# Mutating a nanobody against a carrier domain-containing protein

The target was a carrier domain-containing protein from Actinomycetes, possibly a single domain of it.

Target sequence: MSEMNSAAVKTGQTTSEWDPPFEATIRPYLPFLSPDSPLTGDADLPDLGLDSVGSVELLAALETAYGVRFKDDALKLENFASPDLIWRTLQEKTEPDD

Starting nanobody, numbered sequentially along its chain: QVQLVESGGGVVQAGGSLRLSCAASGSSVFIIRMAWYRQAPGNVRRLVAAITPGLGLINYEDSVRGRFTISRDNAENTVSLQMNSLKPEDTAIYYCNVGYFNLVTGEFDDSWGQGTQVTVSS

Predicted starting complex, target first:
């Protein structure tokens, strides 16, 4: 993994600090987000169609993609309200799987 | 597709040290996770250590914690395993595993090295 990937959002004043695999994992769970529309860090994911079932499925998909498990205190709907919140939760409230 | 080249194995006396290296190459991939596994004779392949750079996570099997250190080098396309205080039970074939996201196909996949033998004599 290169330094360029971790800094891919240096341009502009609004930045997304997540990796490309993160966004690729989230988009399928957002039926109301057009494929041509950018996903912003403060996007309201419930408004984009993420419901409670989708949130559970997204959590499992992220666990698989990153080889982690979310800790018990990460399993709150408010942690899935925006991409920035999910990314922060993924970084701060997971442990390695295996 | 990611290709892996492993090096650094060999024979060492108990209490000794070895450093394994695994160089990853490929185009249009984003490396998500780099890991070392090992397989002793008659046993299944088991995780030894893993690093997930985007999350800042490092994991070790309990029996190697404090003795082995996984790290990435400057280019971040090479993962190393520094193995100190080696014991005969560390004798195994060590395999590098790299999990990645294909930026062209949008698919997740992984690659395995061919393995390198580590033998710790008592």
């Amino acid at each position: 993994m290169s330094e360029m990937n971790s800094a891919a959002v240096k341009t502009g004043q609004t930045t997304s600090e997540w990796d490309p695999p993160f966004e690729a994992t989230i988009r399928p769970y957002l039926p109301f987000l057009s494929p041509d529309s950018p996903l912003t860090g403060d996007a309201d994911l419930p408004d984009l169609g993420l419901d409670s079932v989708g949130s559970v499925e997204l959590l499992a998909a992220l666990e698989t993609a990153y080889g982690v498990r979310f800790k018990d205190d990460a399993l709150k709907l408010e942690n899935f309200a925006s991409p920035d919140l999910i990314w922060r939760t993924l970084q701060e409230k997971t442990e390695p799987d295996d | 597709q990611v290709q892996l080249v492993e090096s650094g194995g060999g024979v060492v006396q108990a209490g000794g040290s070895l450093r394994l290296s695994c160089a990853a190459s490929g185009s249009s991939v984003f490396i998500i996770r780099m890991a070392w596994y090992r397989q002793a004779p008659g046993n299944v392949r088991r995780l030894v250590a893993a690093i997930t750079p985007g999350l800042g996570l490092i994991n070790y099997e309990d029996s190697v914690r404090g003795r082995f250190t996984i790290s990435r080098d400057n280019a971040e396309n090479t993962v190393s395993l520094q193995m100190n205080s080696l014991k005969p039970e560390d004798t195994a074939i060590y395999y590098c595993n790299v999990g990645y996201f294909n930026l062209v196909t949008g698919e997740f996949d992984d690659s395995w090295g061919q393995g390198t033998q580590v033998t710790v004599s008592s």

All the structures and binding effects that follow were predicted by computation, and none was measured.

## 1. P53T

We begin in the nanobody's CDR2, where P53T was predicted to destabilize the complex severely. P53 had no consistent contact with the target, yet with threonine the nanobody could not be placed reliably. Contacts don't explain this, though proline's ring may have held the loop in shape. The starting design remained our reference, the best so far.

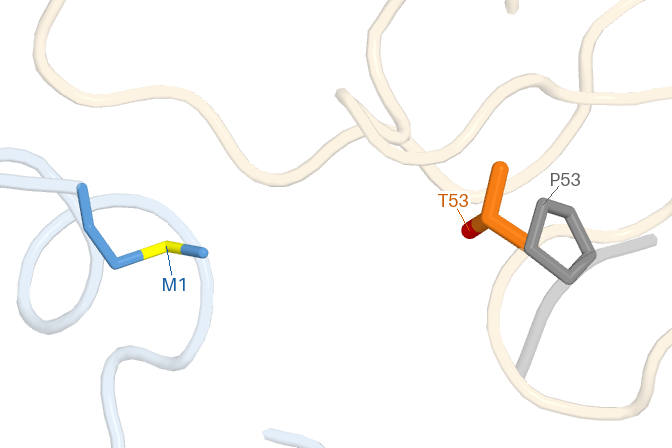
P53T near target M1, with the old side chain in gray, the new one in orange and target residues in blue. In every panel, a dashed line is a polar contact in that particular model; only those that persist from model to model count as bonds in the text.

## 2. R33W

With R33W, in CDR1, predicted affinity fell. The arginine had only grazed target Y66 and D97, and the tryptophan variant had no dependable binding position. A flexible, positive side chain may suit the target's acidic tail better than a rigid ring.

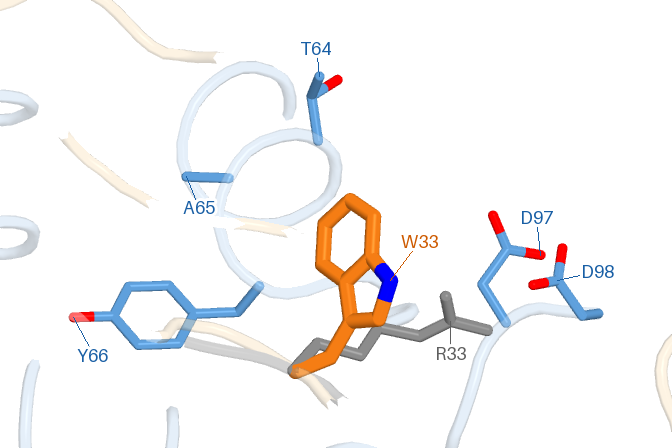
R33W laid onto the earlier design's pose, with target T64, A65, Y66, D97 and D98.

## 3. R33L

R33L, at the same position, was predicted to destabilize the complex greatly, again leaving the pose uncertain. Leucine is much smaller than tryptophan, so bulk alone is an unlikely explanation. Both mutations removed the charge near target D97, which suggests that it mattered. R33 stayed.

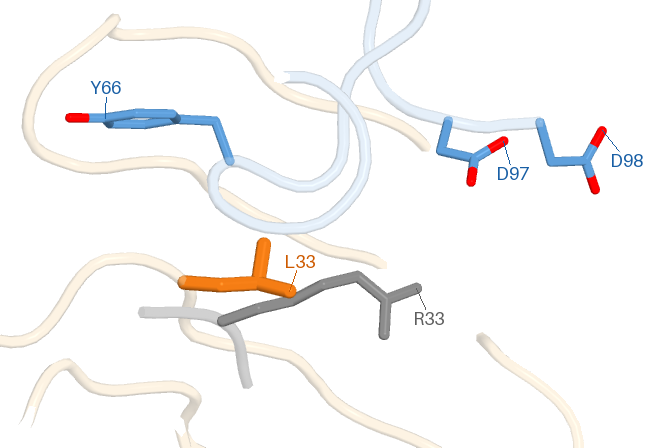
R33L with target Y66, D97 and D98.

## 4. L55K

Back in CDR2, L55K sent predicted affinity sharply down. The leucine had nestled against target Y66, W87, L90 and Q91, a largely hydrophobic helical patch, and with lysine no convincing pose emerged. Burying a charge among those side chains would probably be costly.

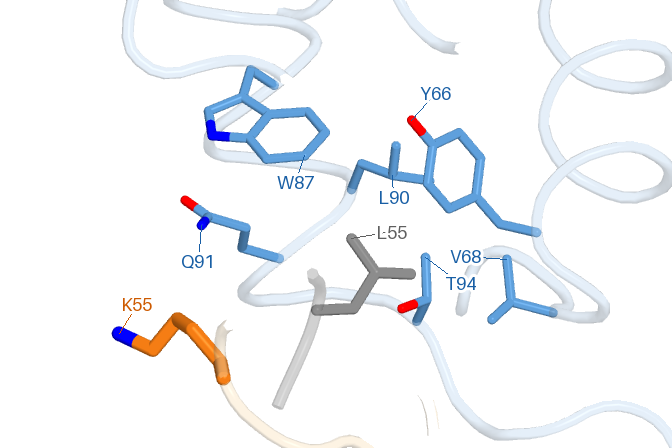
L55K laid onto the earlier design's pose, with target Y66, V68, W87, L90, Q91 and T94.

## 5. N59I

Predicted affinity dropped steeply with N59I, also in CDR2. The asparagine had rested on target P96, whereas the isoleucine variant found no reliable position. You might expect a greasy side chain to suit proline, but acidic residues flank this one, perhaps favoring a polar partner.

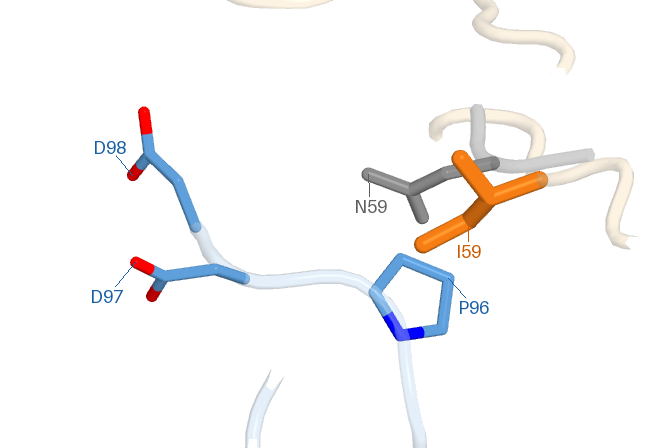
N59I with target P96, D97 and D98.

## 6. F101P

F101P, in CDR3, was predicted to be strongly destabilizing. The phenylalanine had covered P21 and A24 on a target helix, and the variant's pose was uncertain. Proline has little reach and restricts the backbone, so both packing and loop shape may have suffered.

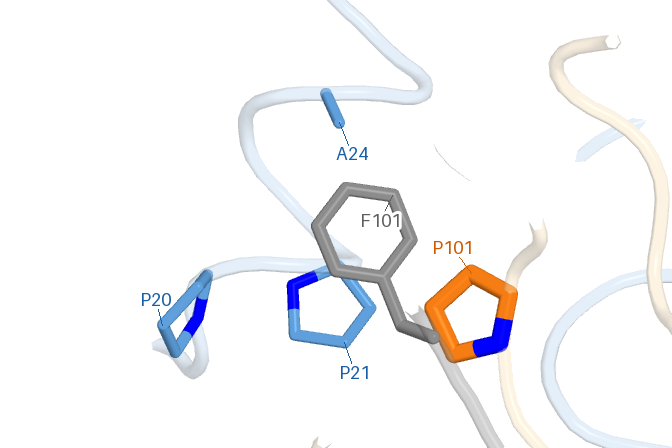
F101P laid onto the earlier design's pose, with target P20, P21 and A24.

## 7. L57V

L57V, in CDR2, left predicted affinity essentially unchanged. Leucine had brushed target V68, T94 and P96. The shorter valine settled against P96, while nanobody L55 gained contact with target V68. The extra packing brought no clear benefit, and the reference kept its leucine.

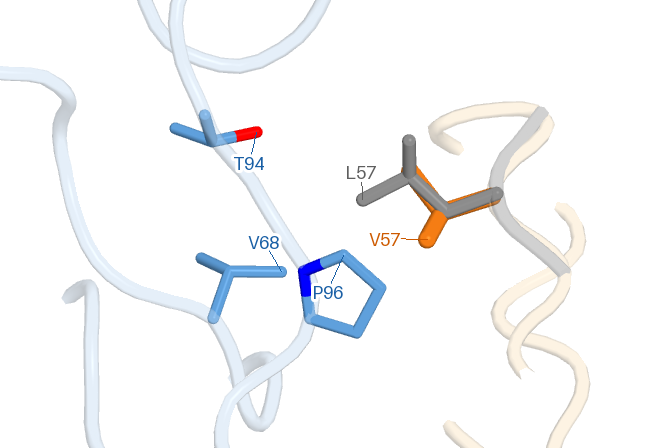
L57V with target V68, T94 and P96.

## 8. N59M

N59M was predicted to destabilize the complex. Where asparagine had lain against target P96, methionine gave no trustworthy pose. A branched and a flexible hydrophobic residue had now both fared poorly, consistent with a preference for something small and polar. The starting design was still the reference.

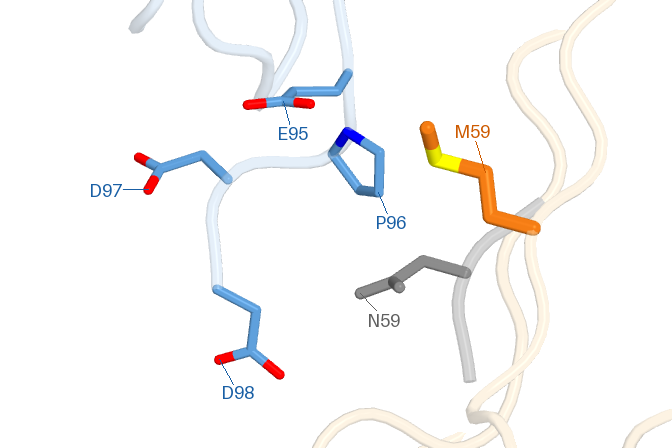
N59M with target E95, P96, D97 and D98.

## 9. F30Y and F101Y

Predicted affinity rose when F30Y in CDR1 was combined with F101Y in CDR3. Y30 kept phenylalanine's packing on target D19, P20 and P21 and added a hydrogen bond to D19, while Y101 still covered target P21 and A24.

Tyrosine suits a place where proline rings meet a carboxylate, because it offers both a flat face and a hydroxyl. But the mutations came together and the pose shifted, so we can't credit either alone. This double mutant became the reference.

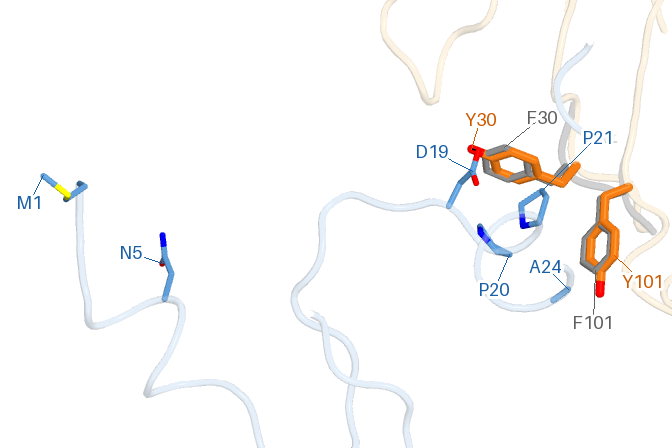
F30Y and F101Y with target M1, N5, D19, P20, P21 and A24.

## 10. Y101L

On this new background, Y101L lowered predicted affinity. Leucine held on to target P21 but no longer reached A24, and nanobody Y30 lost its hydrogen bond to D19. Reduced coverage of the helix may have been the cost, and Y101 was retained.

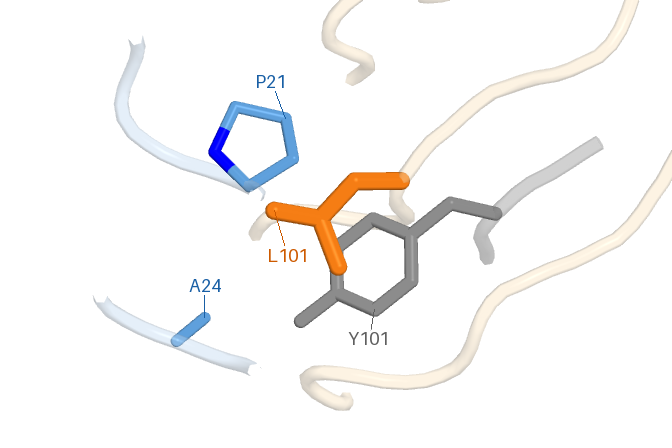
Y101L with target P21 and A24.

## 11. I32A and Y101M

Together, I32A in CDR1 and Y101M were predicted to destabilize the complex. I32 had lain against target P21 and Y66, and Y101 against P21 and A24. Now the nanobody moved to another surface, with A32 skimming target V56 and M101 resting on target S52, V53 and V56. Shrinking both side chains may have loosened the original site, though their effects can't be separated.

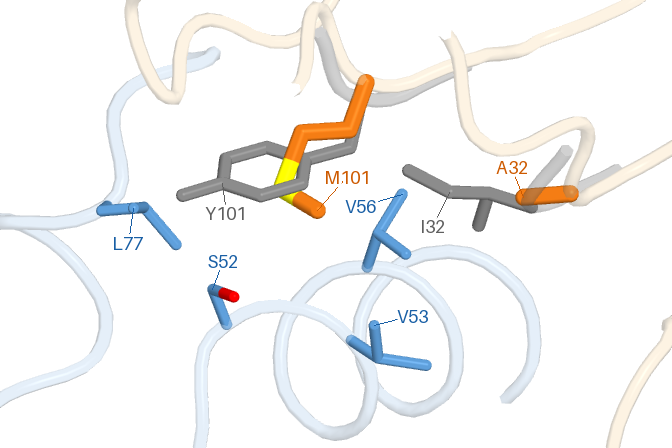
I32A and Y101M with target S52, V53, V56 and L77, the old binder laid onto the new pose.

## 12. I32L and L55I

The pair I32L and L55I caused a large fall in predicted affinity. L32 still met target P21 and Y66, and I55 still met Y66, W87, L90 and Q91. However, the pose shifted, and although nanobody L57 gained packing on P96, the Y30 hydrogen bond to D19 disappeared. These contacts hardly account for so large a loss. Branching may matter at one or both positions, even when side-chain size is unchanged.

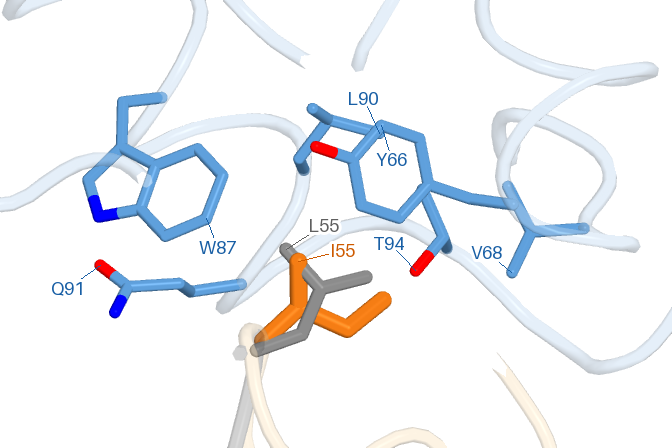
L55I with target Y66, V68, W87, L90, Q91 and T94.

## 13. L57Y

Predicted affinity fell with L57Y. In the reference, L57 lightly touched target L90, Q91 and T94. Tyrosine made a hydrogen bond to T94, but the one between nanobody Y30 and target D19 was lost. Since valine had been tolerated here, the larger ring may have disturbed the overall fit. L57 stayed.

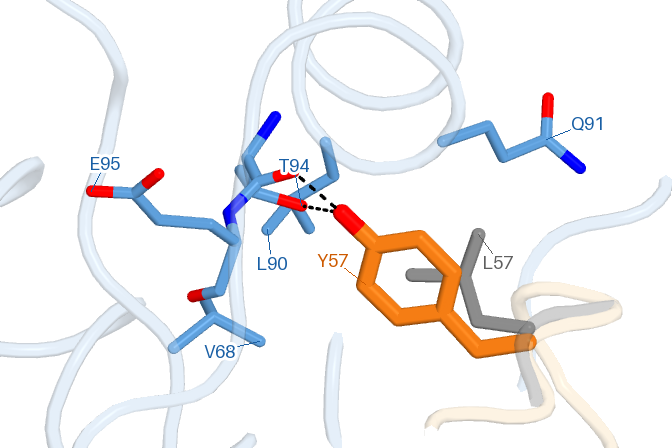
L57Y with target V68, L90, Q91, T94 and E95.

## 14. F108I

F108I, in CDR3, was predicted to stabilize the complex. Phenylalanine had spanned target P21 and A65. Isoleucine kept only A65, while nanobody Y101 extended its packing to target P20. A more compact side chain may have let Y101 sit better on the helix. The mutation joined both tyrosines in the new reference.

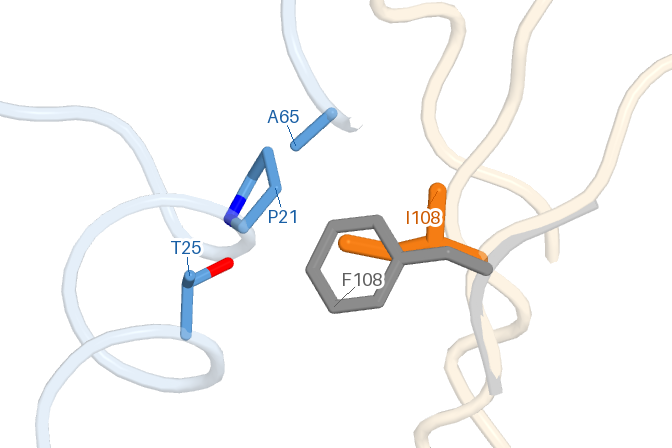
F108I with target P21, T25 and A65, the old binder laid onto the new pose.

## 15. Y101L

With I108 in place, Y101L made no appreciable difference to predicted affinity. This time leucine matched tyrosine's contacts with target P20, P21 and A24, suggesting that coverage mattered more than aromaticity. Notice that Y30 again lost its hydrogen bond to D19, so that loss alone probably didn't explain the earlier declines. The reference kept Y101.

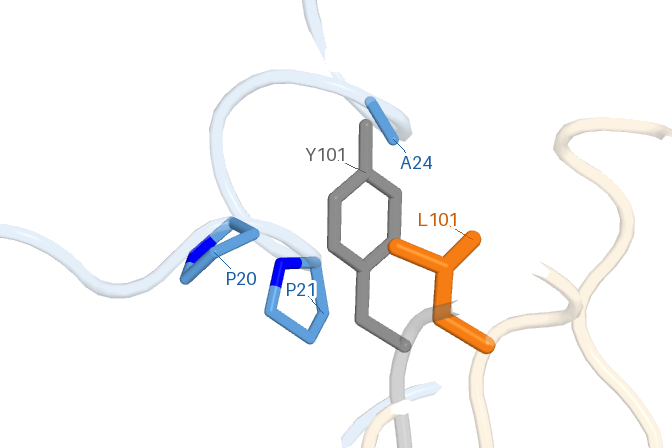
Y101L with target P20, P21 and A24.

## 16. Y30L

Y30L was predicted to destabilize the complex markedly. Tyrosine had packed along target D19, P20 and P21 and hydrogen-bonded to D19, whereas leucine left the pose unresolved. Phenylalanine had made the same packing contacts, and the hydrogen bond had just appeared dispensable, so the ring was probably the greater loss.

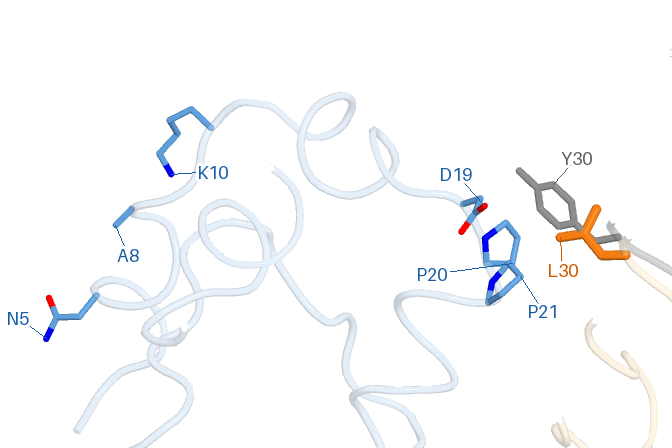
Y30L with target N5, A8, K10, D19, P20 and P21.

## 17. G99I

G99I, at the base of CDR3, raised predicted affinity. Glycine had made no lasting contact, while isoleucine lightly touched target T64, A65, Y66 and G67 at the end of a helix, and the pose shifted. Such slight contacts explain little, but isoleucine may have filled a gap or steadied the loop. This design became the reference.

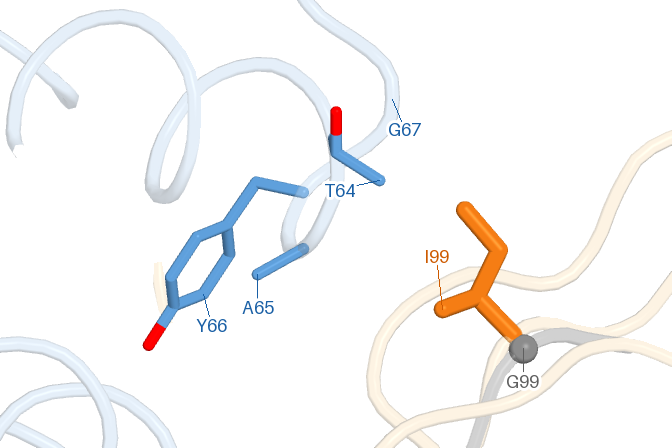
G99I with target T64, A65, Y66 and G67.

## 18. Y101F and I108F

Restoring two phenylalanines with Y101F and I108F was predicted to destabilize the complex. F101 kept tyrosine's contacts with target P20, P21 and A24, and F108 reached P21 as well as A65. The loss agreed with round 14's preference for isoleucine at 108, although Y101F may also have contributed. Neither was kept.

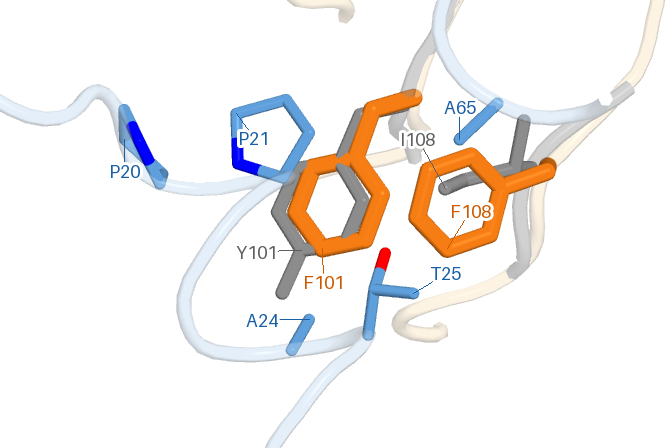
Y101F and I108F with target P20, P21, A24, T25 and A65.

## What this target wants from a binder

The best design came from round 17 and carried F30Y, G99I, F101Y and F108I. Its interface was modelled with confidence, and its predicted affinity was far above that of the start.

Final nanobody: QVQLVESGGGVVQAGGSLRLSCAASGSSVYIIRMAWYRQAPGNVRRLVAAITPGLGLINYEDSVRGRFTISRDNAENTVSLQMNSLKPEDTAIYYCNVIYYNLVTGEIDDSWGQGTQVTVSS

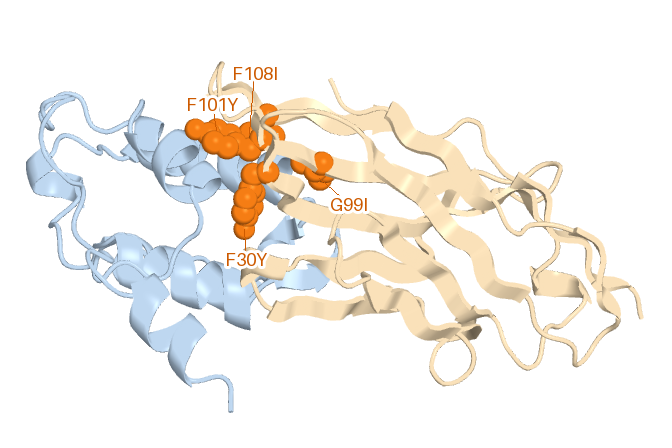
The whole final complex, with the target in pale blue, the binder in pale orange and side chains that differ from the start as orange spheres.

The predictions favored hydrophobic coverage of the target's P20, P21 and A24. On the nanobody, that meant an aromatic ring at 30, with tyrosine also able to hydrogen-bond to target D19, and a sizeable side chain at 101, where tyrosine served and leucine matched it only alongside I108. They also favored compact isoleucine at 108 against target A65, and isoleucine over glycine at 99.

The rest of the interface fared best as it began. Nanobody I32 bridged target P21 and Y66, and L55 filled the patch of Y66, W87, L90 and Q91. Toward the target's acidic tail, the predictions preferred charged R33, finally resting on target G67, and polar N59 on target P96. Framework L47, never varied, packed on P96 and made a backbone hydrogen bond with target D98.

The predictions argued against hydrophobic replacements at nanobody positions 33 and 59, lysine at 55, tyrosine at 57, leucine at 30, proline at 101 and threonine in place of P53. They also disfavored exchanging leucine and isoleucine between 32 and 55, or shrinking 32 and 101 together.